A binder to this site on FAD synthase had to solve two chemical problems at once: covering nonpolar side chains on the target's helices, and supplying hydrogen-bond partners to neighbouring loops rich in histidines and exposed backbone groups. Burying nonpolar surface is generally favorable, whereas burying a polar group is costly unless something replaces the water it loses.

The target sequence was: MRRVIAQGTFDILHPGHVHYLSDAASLGDELHVIIARGENVTHKPKPILDGRQRRDMVAALDVVDEAHLGHVEDIFVPIEEIDPDVIVLGYDQHHDEDGIKAALDARGIDCEVTRATPRELRHDDELLSTGRIIDRIVERRC

The starting design, a helical minibinder of 67 residues, was: SRSVREQLEELLRILKKAGEARDGRSERIRELIAEAERYLAEGDEEKMQAVLYRVANMLIQLAAEDN

Predicted complex (target, then binder):
């Protein structure tokens, strides 16, 4: 049994989220997704949707086996409970992989760290971020 | 086997880079960095261990927030 973790906020879902989770699911037998709690988001605006709703929406995706709300204080609690073989990061050109591996090592967690593939626009009208969806809503409805 | 000091120095370097990449927007990142630097200077292994776990937690949380 090969268990994969993906993690994120997953506020207003978009094709970028679906691609990330599909890519992560392809790396193992079970995909577990950890949903960041709104009160724990500190470096961008709070999510629009309640964490339970975000969890329920992610759990409904075909490629997701389990969705979990993150811990209120320690993100390593759900990671240790799942006991993953792989943690998959979203596509990023920065050196976050090394930082994530070092952080896991500091907590004594031995698992692979890898990165999802990028998701290219398939047409001009696609929105691949929650922020762009919000902007479109404001533009058209406010 | 790497010492607590060596691990904290490595993670702190990475956290500083992560903070700069986010245009220095988080006071929480800056405060954690300052606290970690104090404990490194003091040489208190127990405090260094505690803040090491907090830095590790912050790095994982920041990665989750990017998705």
């Amino acid at each position: 049994m090969r268990r994969v973790i993906a993690q994120g906020t997953f506020d207003i879902l978009h094709p970028g989220h679906v691609h990330y989770l599909s890519d992560a699911a392809s790396l193992g037998d079970e995909l577990h997704v950890i949903i960041a709690r709104g009160e724990n988001v500190t470096h961008k605006p709070k999510p629009i949707l309640d964490g339970r709703q975000r969890r329920d929406m992610v759990a409904a995706l075909d490629v997701v086996d389990e969705a979990h709300l993150g811990h209120v204080e320690d993100i390593f609690v759900p990671i240790e409970e799942i006991d993953p073989d792989v943690i998959v990061l979203g596509y990023d050109q920065h050196h976050d992989e090394d930082g994530i591996k070092a952080a896991l090592d500091a907590r004594g967690i031995d698992c692979e760290v890898t990165r999802a593939t990028p998701r290219e626009l398939r047409h001009d009208d696609e929105l691949l971020s929650t922020g762009r969806i919000i902007d479109r809503i404001v533009e058209r409805r406010c | 086997s790497r010492s607590v000091r060596e691990q904290l120095e490595e993670l702190l370097r990475i956290l500083k880079k992560a903070g700069e990449a986010r245009d220095g927007r988080s006071e929480r990142i800056r405060e954690l960095i300052a606290e970690a630097e104090r404990y490194l200077a003091e040489g208190d292994e127990e405090k260094m261990q505690a803040v090491l776990y907090r830095v590790a937690n912050m790095l994982i949380q920041l990665a989750a927030e990017d998705n």

All structures and binding outcomes described here came from computation, and none was measured. Each design was made from, and compared with, the best so far, called the parent. Replacements always refer to binder residues.

The first design carried L11Y/E65D. Binder L11, in helix 1, had rested on target A102 and A103, while E65, in helix 3, had hydrogen-bonded to the backbone of target T42 and H43. Predicted affinity fell sharply. The tyrosine kept the leucine's partners, but the aspartate, although bonded to target H43, lost those backbone bonds. Being one methylene shorter, it may have lacked the reach, though the bulky tyrosine could also have contributed.

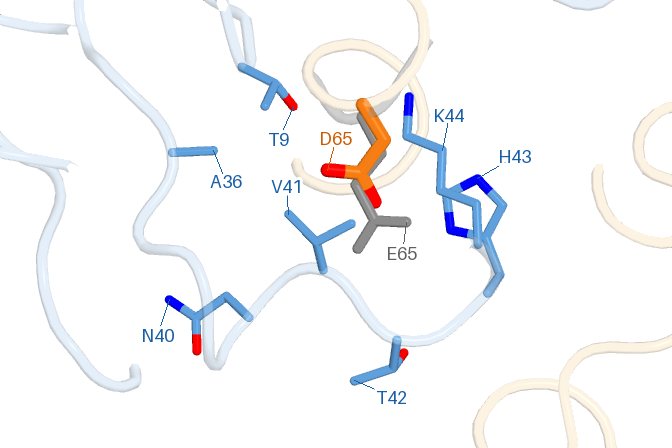
E65D is shown near target T42 and H43, with the old side chain gray, the new one orange and target residues blue. The close-ups each come from a single predicted structure, whose polar contacts are dashed; only those that persist from model to model count as bonds in the text.

Design 2 combined Y53K/L62T in helix 3, where the tyrosine had lain against target R107 and the leucine had grazed target H43. Predicted binding was essentially unchanged, and the parent was kept. The lysine still met R107, and the threonine touched H43 and hydrogen-bonded to target H95. An aromatic ring appeared dispensable at position 53.

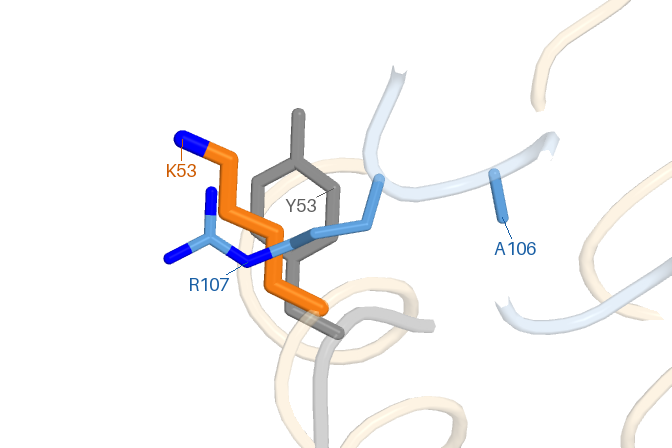
Y53K is shown beside target A106 and R107.

Design 3, Y53F/A63S, changed the same tyrosine and a helix 3 alanine that had only brushed target Q7 and I100. Predicted affinity stayed about level, and neither replacement was retained. The phenylalanine spread across target A103, A106 and R107, while the serine made little contact. Binder L52 and A56 lost packing on that same target helix, perhaps cancelling any gain.

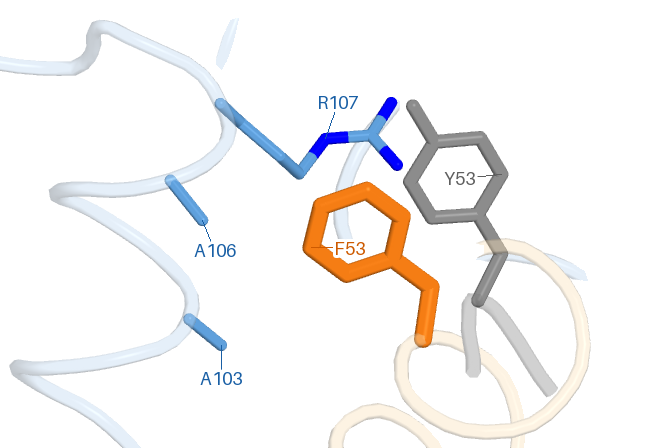
Y53F is shown with target A103, A106 and R107.

In design 4, L52F/L62K replaced helix 3 leucines that had touched target A106 and, faintly, H43. It was a far poorer predicted binder. Both new side chains packed on those same partners, but binder L59 and I60 lost target A103, and binder N57 lost its bond to the target E73 backbone. The larger residues may have shifted how helix 3 sat.

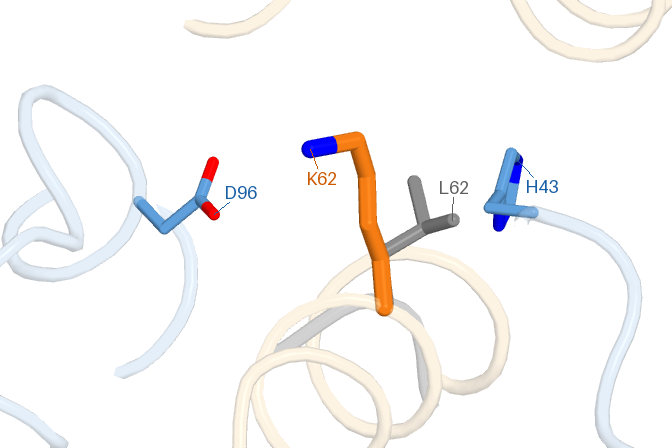
L62K is shown with target H43 and D96.

Design 5 carried I14V/Y53K. The isoleucine, in helix 1, had covered target G99, and the tyrosine had leaned on target R107. The pair was predicted to strengthen binding, and this design became the parent. Both contacts survived, and binder A56 now also reached R107. Since Y53K had brought no gain alongside L62T, the smaller valine may have helped the helices settle together, but it was never tested alone.

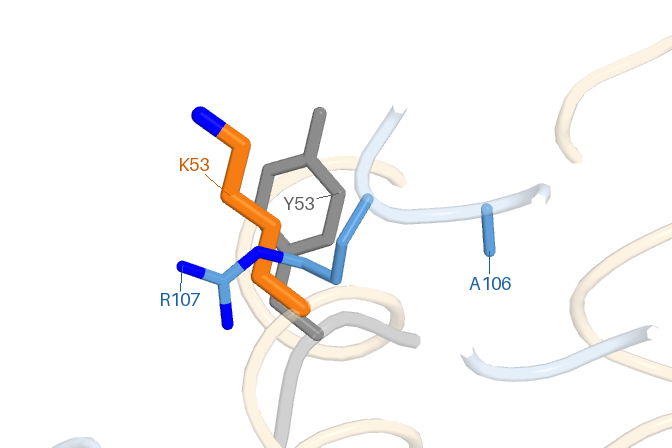
Y53K is shown next to target A106 and R107.

Design 6 introduced G19A/R25P/L59I/N67Q. Binder G19 and R25 had no lasting target contact, L59 had touched target A103, and the terminal N67 had hydrogen-bonded to target Q7, H17 and Y20. Predicted affinity rose, and all four replacements passed into the new parent. The isoleucine stayed on A103. The glutamine gave up the bonds to Q7 and Y20 but paired its backbone with that of target F10. Alanine in helix 1 and proline in the following loop remained off the interface and may have stiffened the binder, although no replacement could be credited individually.

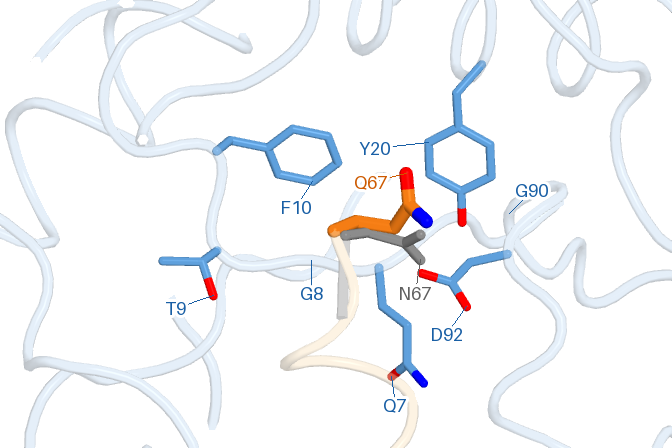
N67Q is shown among target Q7, F10 and Y20.

Design 7 was A18V/A21S/A56R/A63I. The helix 1 alanines had skimmed target H95 and H94; in helix 3, A56 had nestled against target F76, A103 and R107, and A63 against H95. Predicted binding was much weaker. The arginine brought its positive charge close to target R107, and binder K53 lost hold of that residue. Repulsion and crowding were plausible causes.

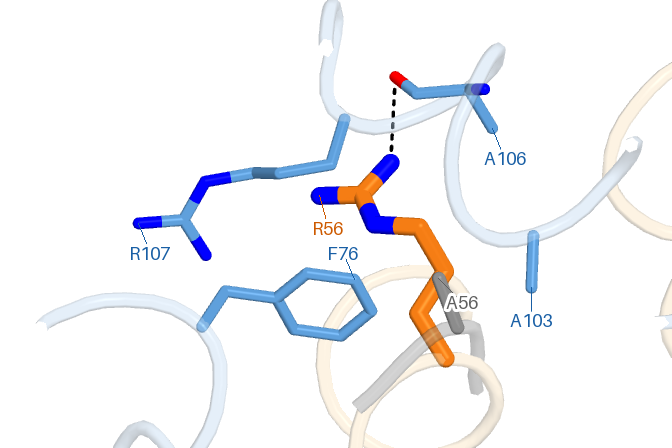
A56R is shown with target F76, A103, A106 and R107.

Design 8 carried R22L/K53E/A64Y/E65Q. Binder R22, in helix 1, had contacted target H43, H94 and H95, while K53 had held target R107, A64 target Q7, and E65 the target loop from V41 to K44. The set was predicted to weaken binding greatly. The leucine kept only H43, the glutamate scarcely reached R107, and the glutamine bonded to the backbone of target N40 in place of H43. The tyrosine added contacts with target I75 and I87, apparently without making up for these losses.

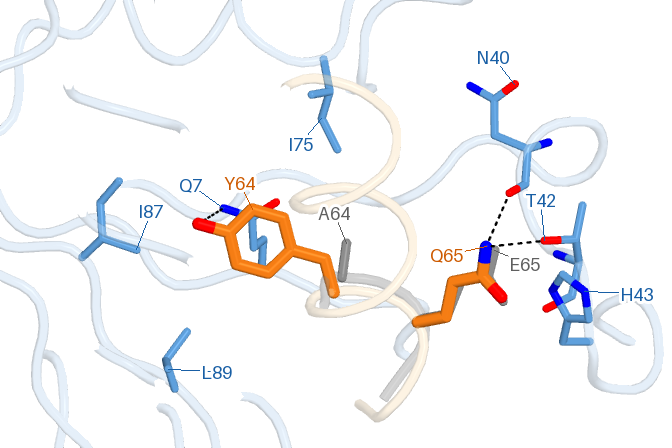
E65Q and A64Y are shown with target Q7, N40, T42, I75 and I87.

In design 9, V4P/R22F/N57Q/I59F, the valine had lain outside the interface and the arginine among the target histidines. The asparagine had bonded to the backbone of target E73 and I75, and the isoleucine had touched target A103. Predicted affinity dropped steeply. Binder F22 merely packed against H95, Q57 lost the bond to I75, and F59 left A103. Lost hydrogen bonds probably mattered, and proline may also have disturbed helix 1.

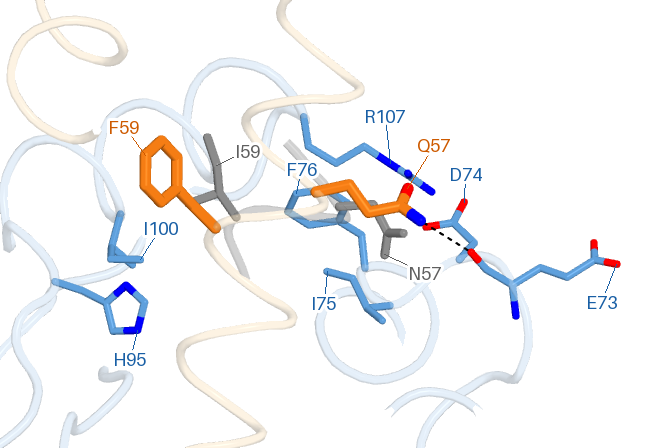
N57Q and I59F are shown with target E73, I75, F76, H95 and I100.

Design 10, K53Q/A56V, altered neighbours on helix 3 that had both contacted target R107. Predicted binding was weaker. The glutamine made only glancing contact, and the valine kept target F76 and A103 but not R107. Even a modest branched side chain may have held the helices too far apart.

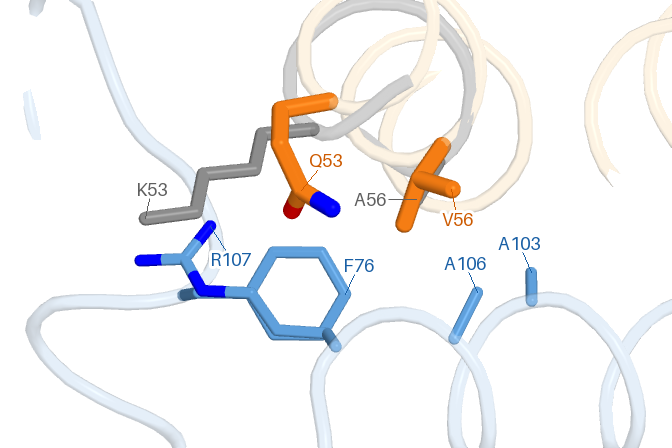
A56V and K53Q are shown facing target F76, A103, A106 and R107.

Design 11, A56E/E65I, replaced the alanine beside target F76 and R107 and the glutamate bonded to target T42 and H43. The result was a much poorer predicted binder. The new glutamate formed a salt bridge with R107, but the isoleucine side chain could not hydrogen-bond to the loop. The charge pair seemingly could not repay that loss, crowding at position 56, or both.

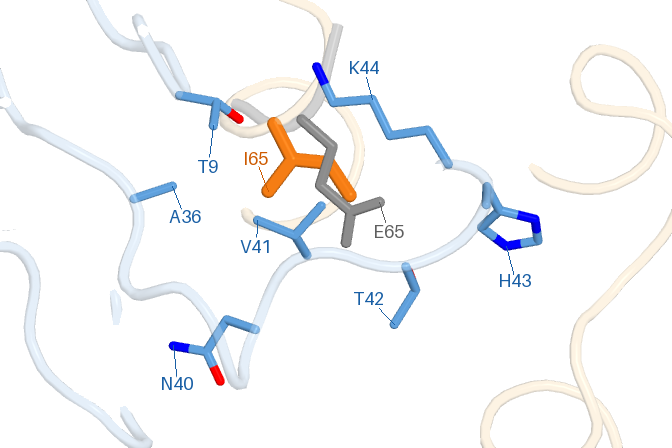
E65I is shown beside target T9 and the loop from V41 to K44.

Design 12, A56S/Q67I, changed that alanine again, along with the terminal glutamine that had met target F10, H17 and Y20. Predicted affinity hardly moved, and the parent stood. The serine preserved the alanine's packing and hydrogen-bonded to target R107, while the isoleucine lay against target G8, F10, Y20 and Q93. Its backbone still bonded to H17, which may explain the tolerance for a different side chain.

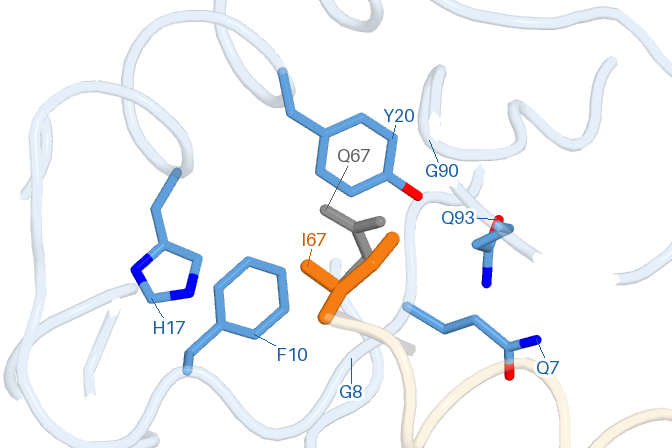
Q67I is shown among target G8, F10, H17, Y20 and Q93.

Design 13 carried I29V/R30A/Q61W/Q67N. In helix 2, I29 had brushed target T42 and R30 had no stable partner; binder Q61 had touched target N40 and I75, and Q67 target F10, H17 and Y20. Predicted binding was comparable to that of the parent, which was kept. The valine met target H43, the tryptophan extended to target V72 and E73, and the asparagine added bonds to target Q7 and Q93. These contacts did not explain the lack of gain.

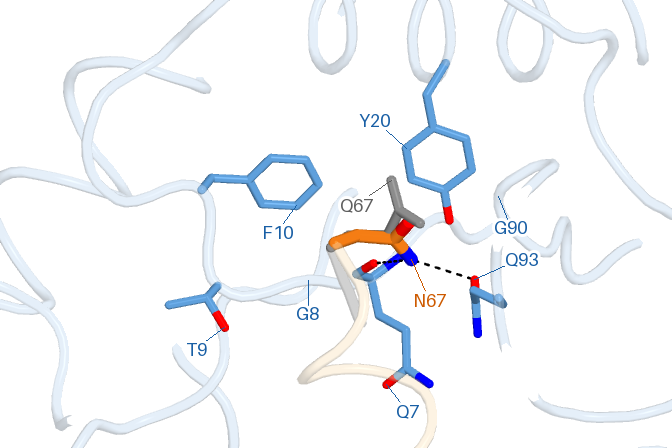
Q67N is shown with target Q7, F10, Y20 and Q93.

Design 14 was R22M/K53E/I60L/A63Y. Binder R22 and A63 had both bonded to target H95, K53 had held target R107, and I60 had sat among target I75, F76, I100, A103 and L104. Predicted affinity fell heavily. The H95 bonds disappeared, the glutamate left the interface, and the leucine missed A103 and L104. Leucine's different branching, or the tyrosine now lying on I100, may have spoiled the nonpolar fit.

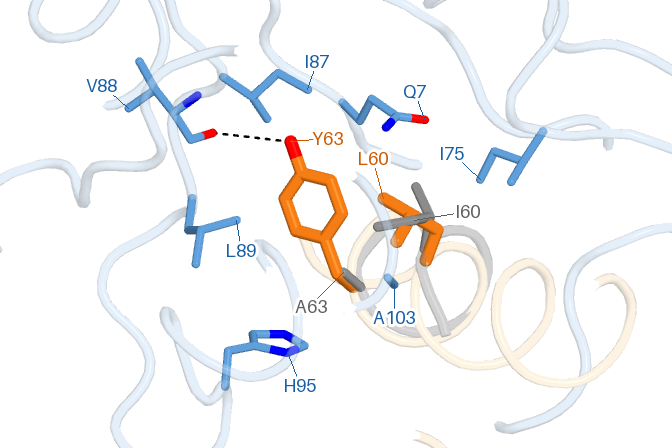
I60L and A63Y are shown with target Q7, I75, H95 and A103.

In design 15, L11H/R22M replaced the leucine on target A102 and A103 and the arginine spanning target H43, H94 and H95. Predicted binding was far weaker. The new histidine lay on target A106 instead, the methionine hardly reached H95, and binder V14 moved from target G99 to A102. Helix 1 appeared to have slipped along the target.

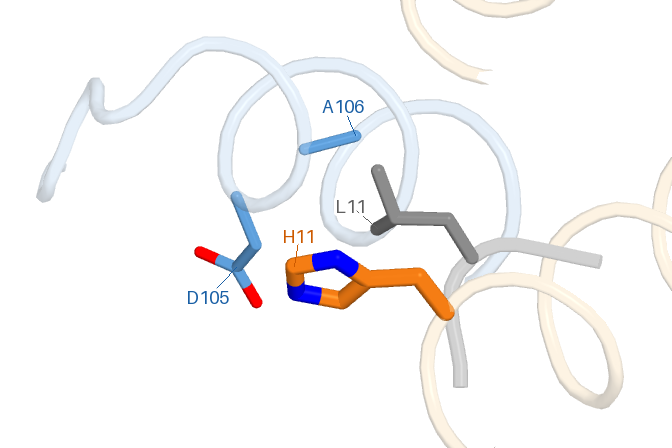
L11H is shown near target D105 and A106, with the old binder laid onto the new pose.

Design 16 combined R22N/L52M/N57W/L62W. The arginine had engaged the target histidines, L52 target A106, and N57 the backbone of target E73 and I75, while L62 had skirted target T42, H43 and H95. The combination was predicted to weaken binding severely. Binder N22 reached only target H94, M52 stayed on A106, and W57 lost the bond to I75. Both tryptophans found surface to cover, but binder K53 and A56 parted from target R107, suggesting that added bulk had displaced helix 3.

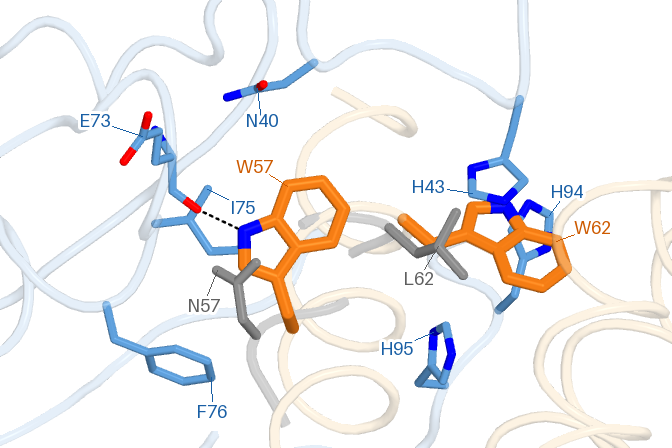
N57W and L62W are shown with target N40, H43, E73, I75 and H95.

The best overall was design 6, a far better predicted binder than the start, carrying I14V/G19A/R25P/Y53K/L59I/N67Q.

Its sequence was: SRSVREQLEELLRVLKKAAEARDGPSERIRELIAEAERYLAEGDEEKMQAVLKRVANMIIQLAAEDQ

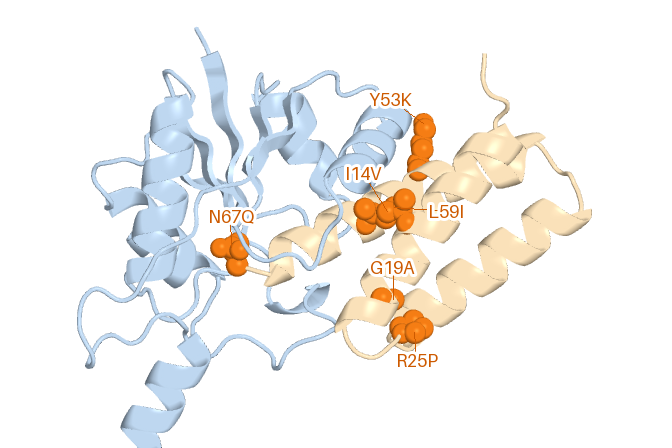
The whole final complex is shown with the target pale blue, the binder pale orange and side chains that differ from the start as orange spheres.

Because replacements always came in groups, the preferences of single positions remained inferences. For the target's helices, the predictions favored aliphatic binder side chains: I60 at the centre of the nonpolar patch, with L11, V14, L52 and I59 along the target helix from G99 to A106. They also favored keeping binder positions 53 and 56 against target R107, with alanine or serine at 56, and keeping 63 and 64 small.

For the target's loops, the predictions favored polar side chains of suitable reach: binder R22 among the histidines, N57 on the backbone of target E73 and I75, and E65 on the backbone of target T42 and H43. Binder position 67, held partly through its own backbone, accepted glutamine, asparagine or isoleucine. The changes to avoid, as judged by predicted binding, were replacing R22, N57 or E65 and adding bulk at 56, 63 or 64, even when doing so offered a new contact or a salt bridge.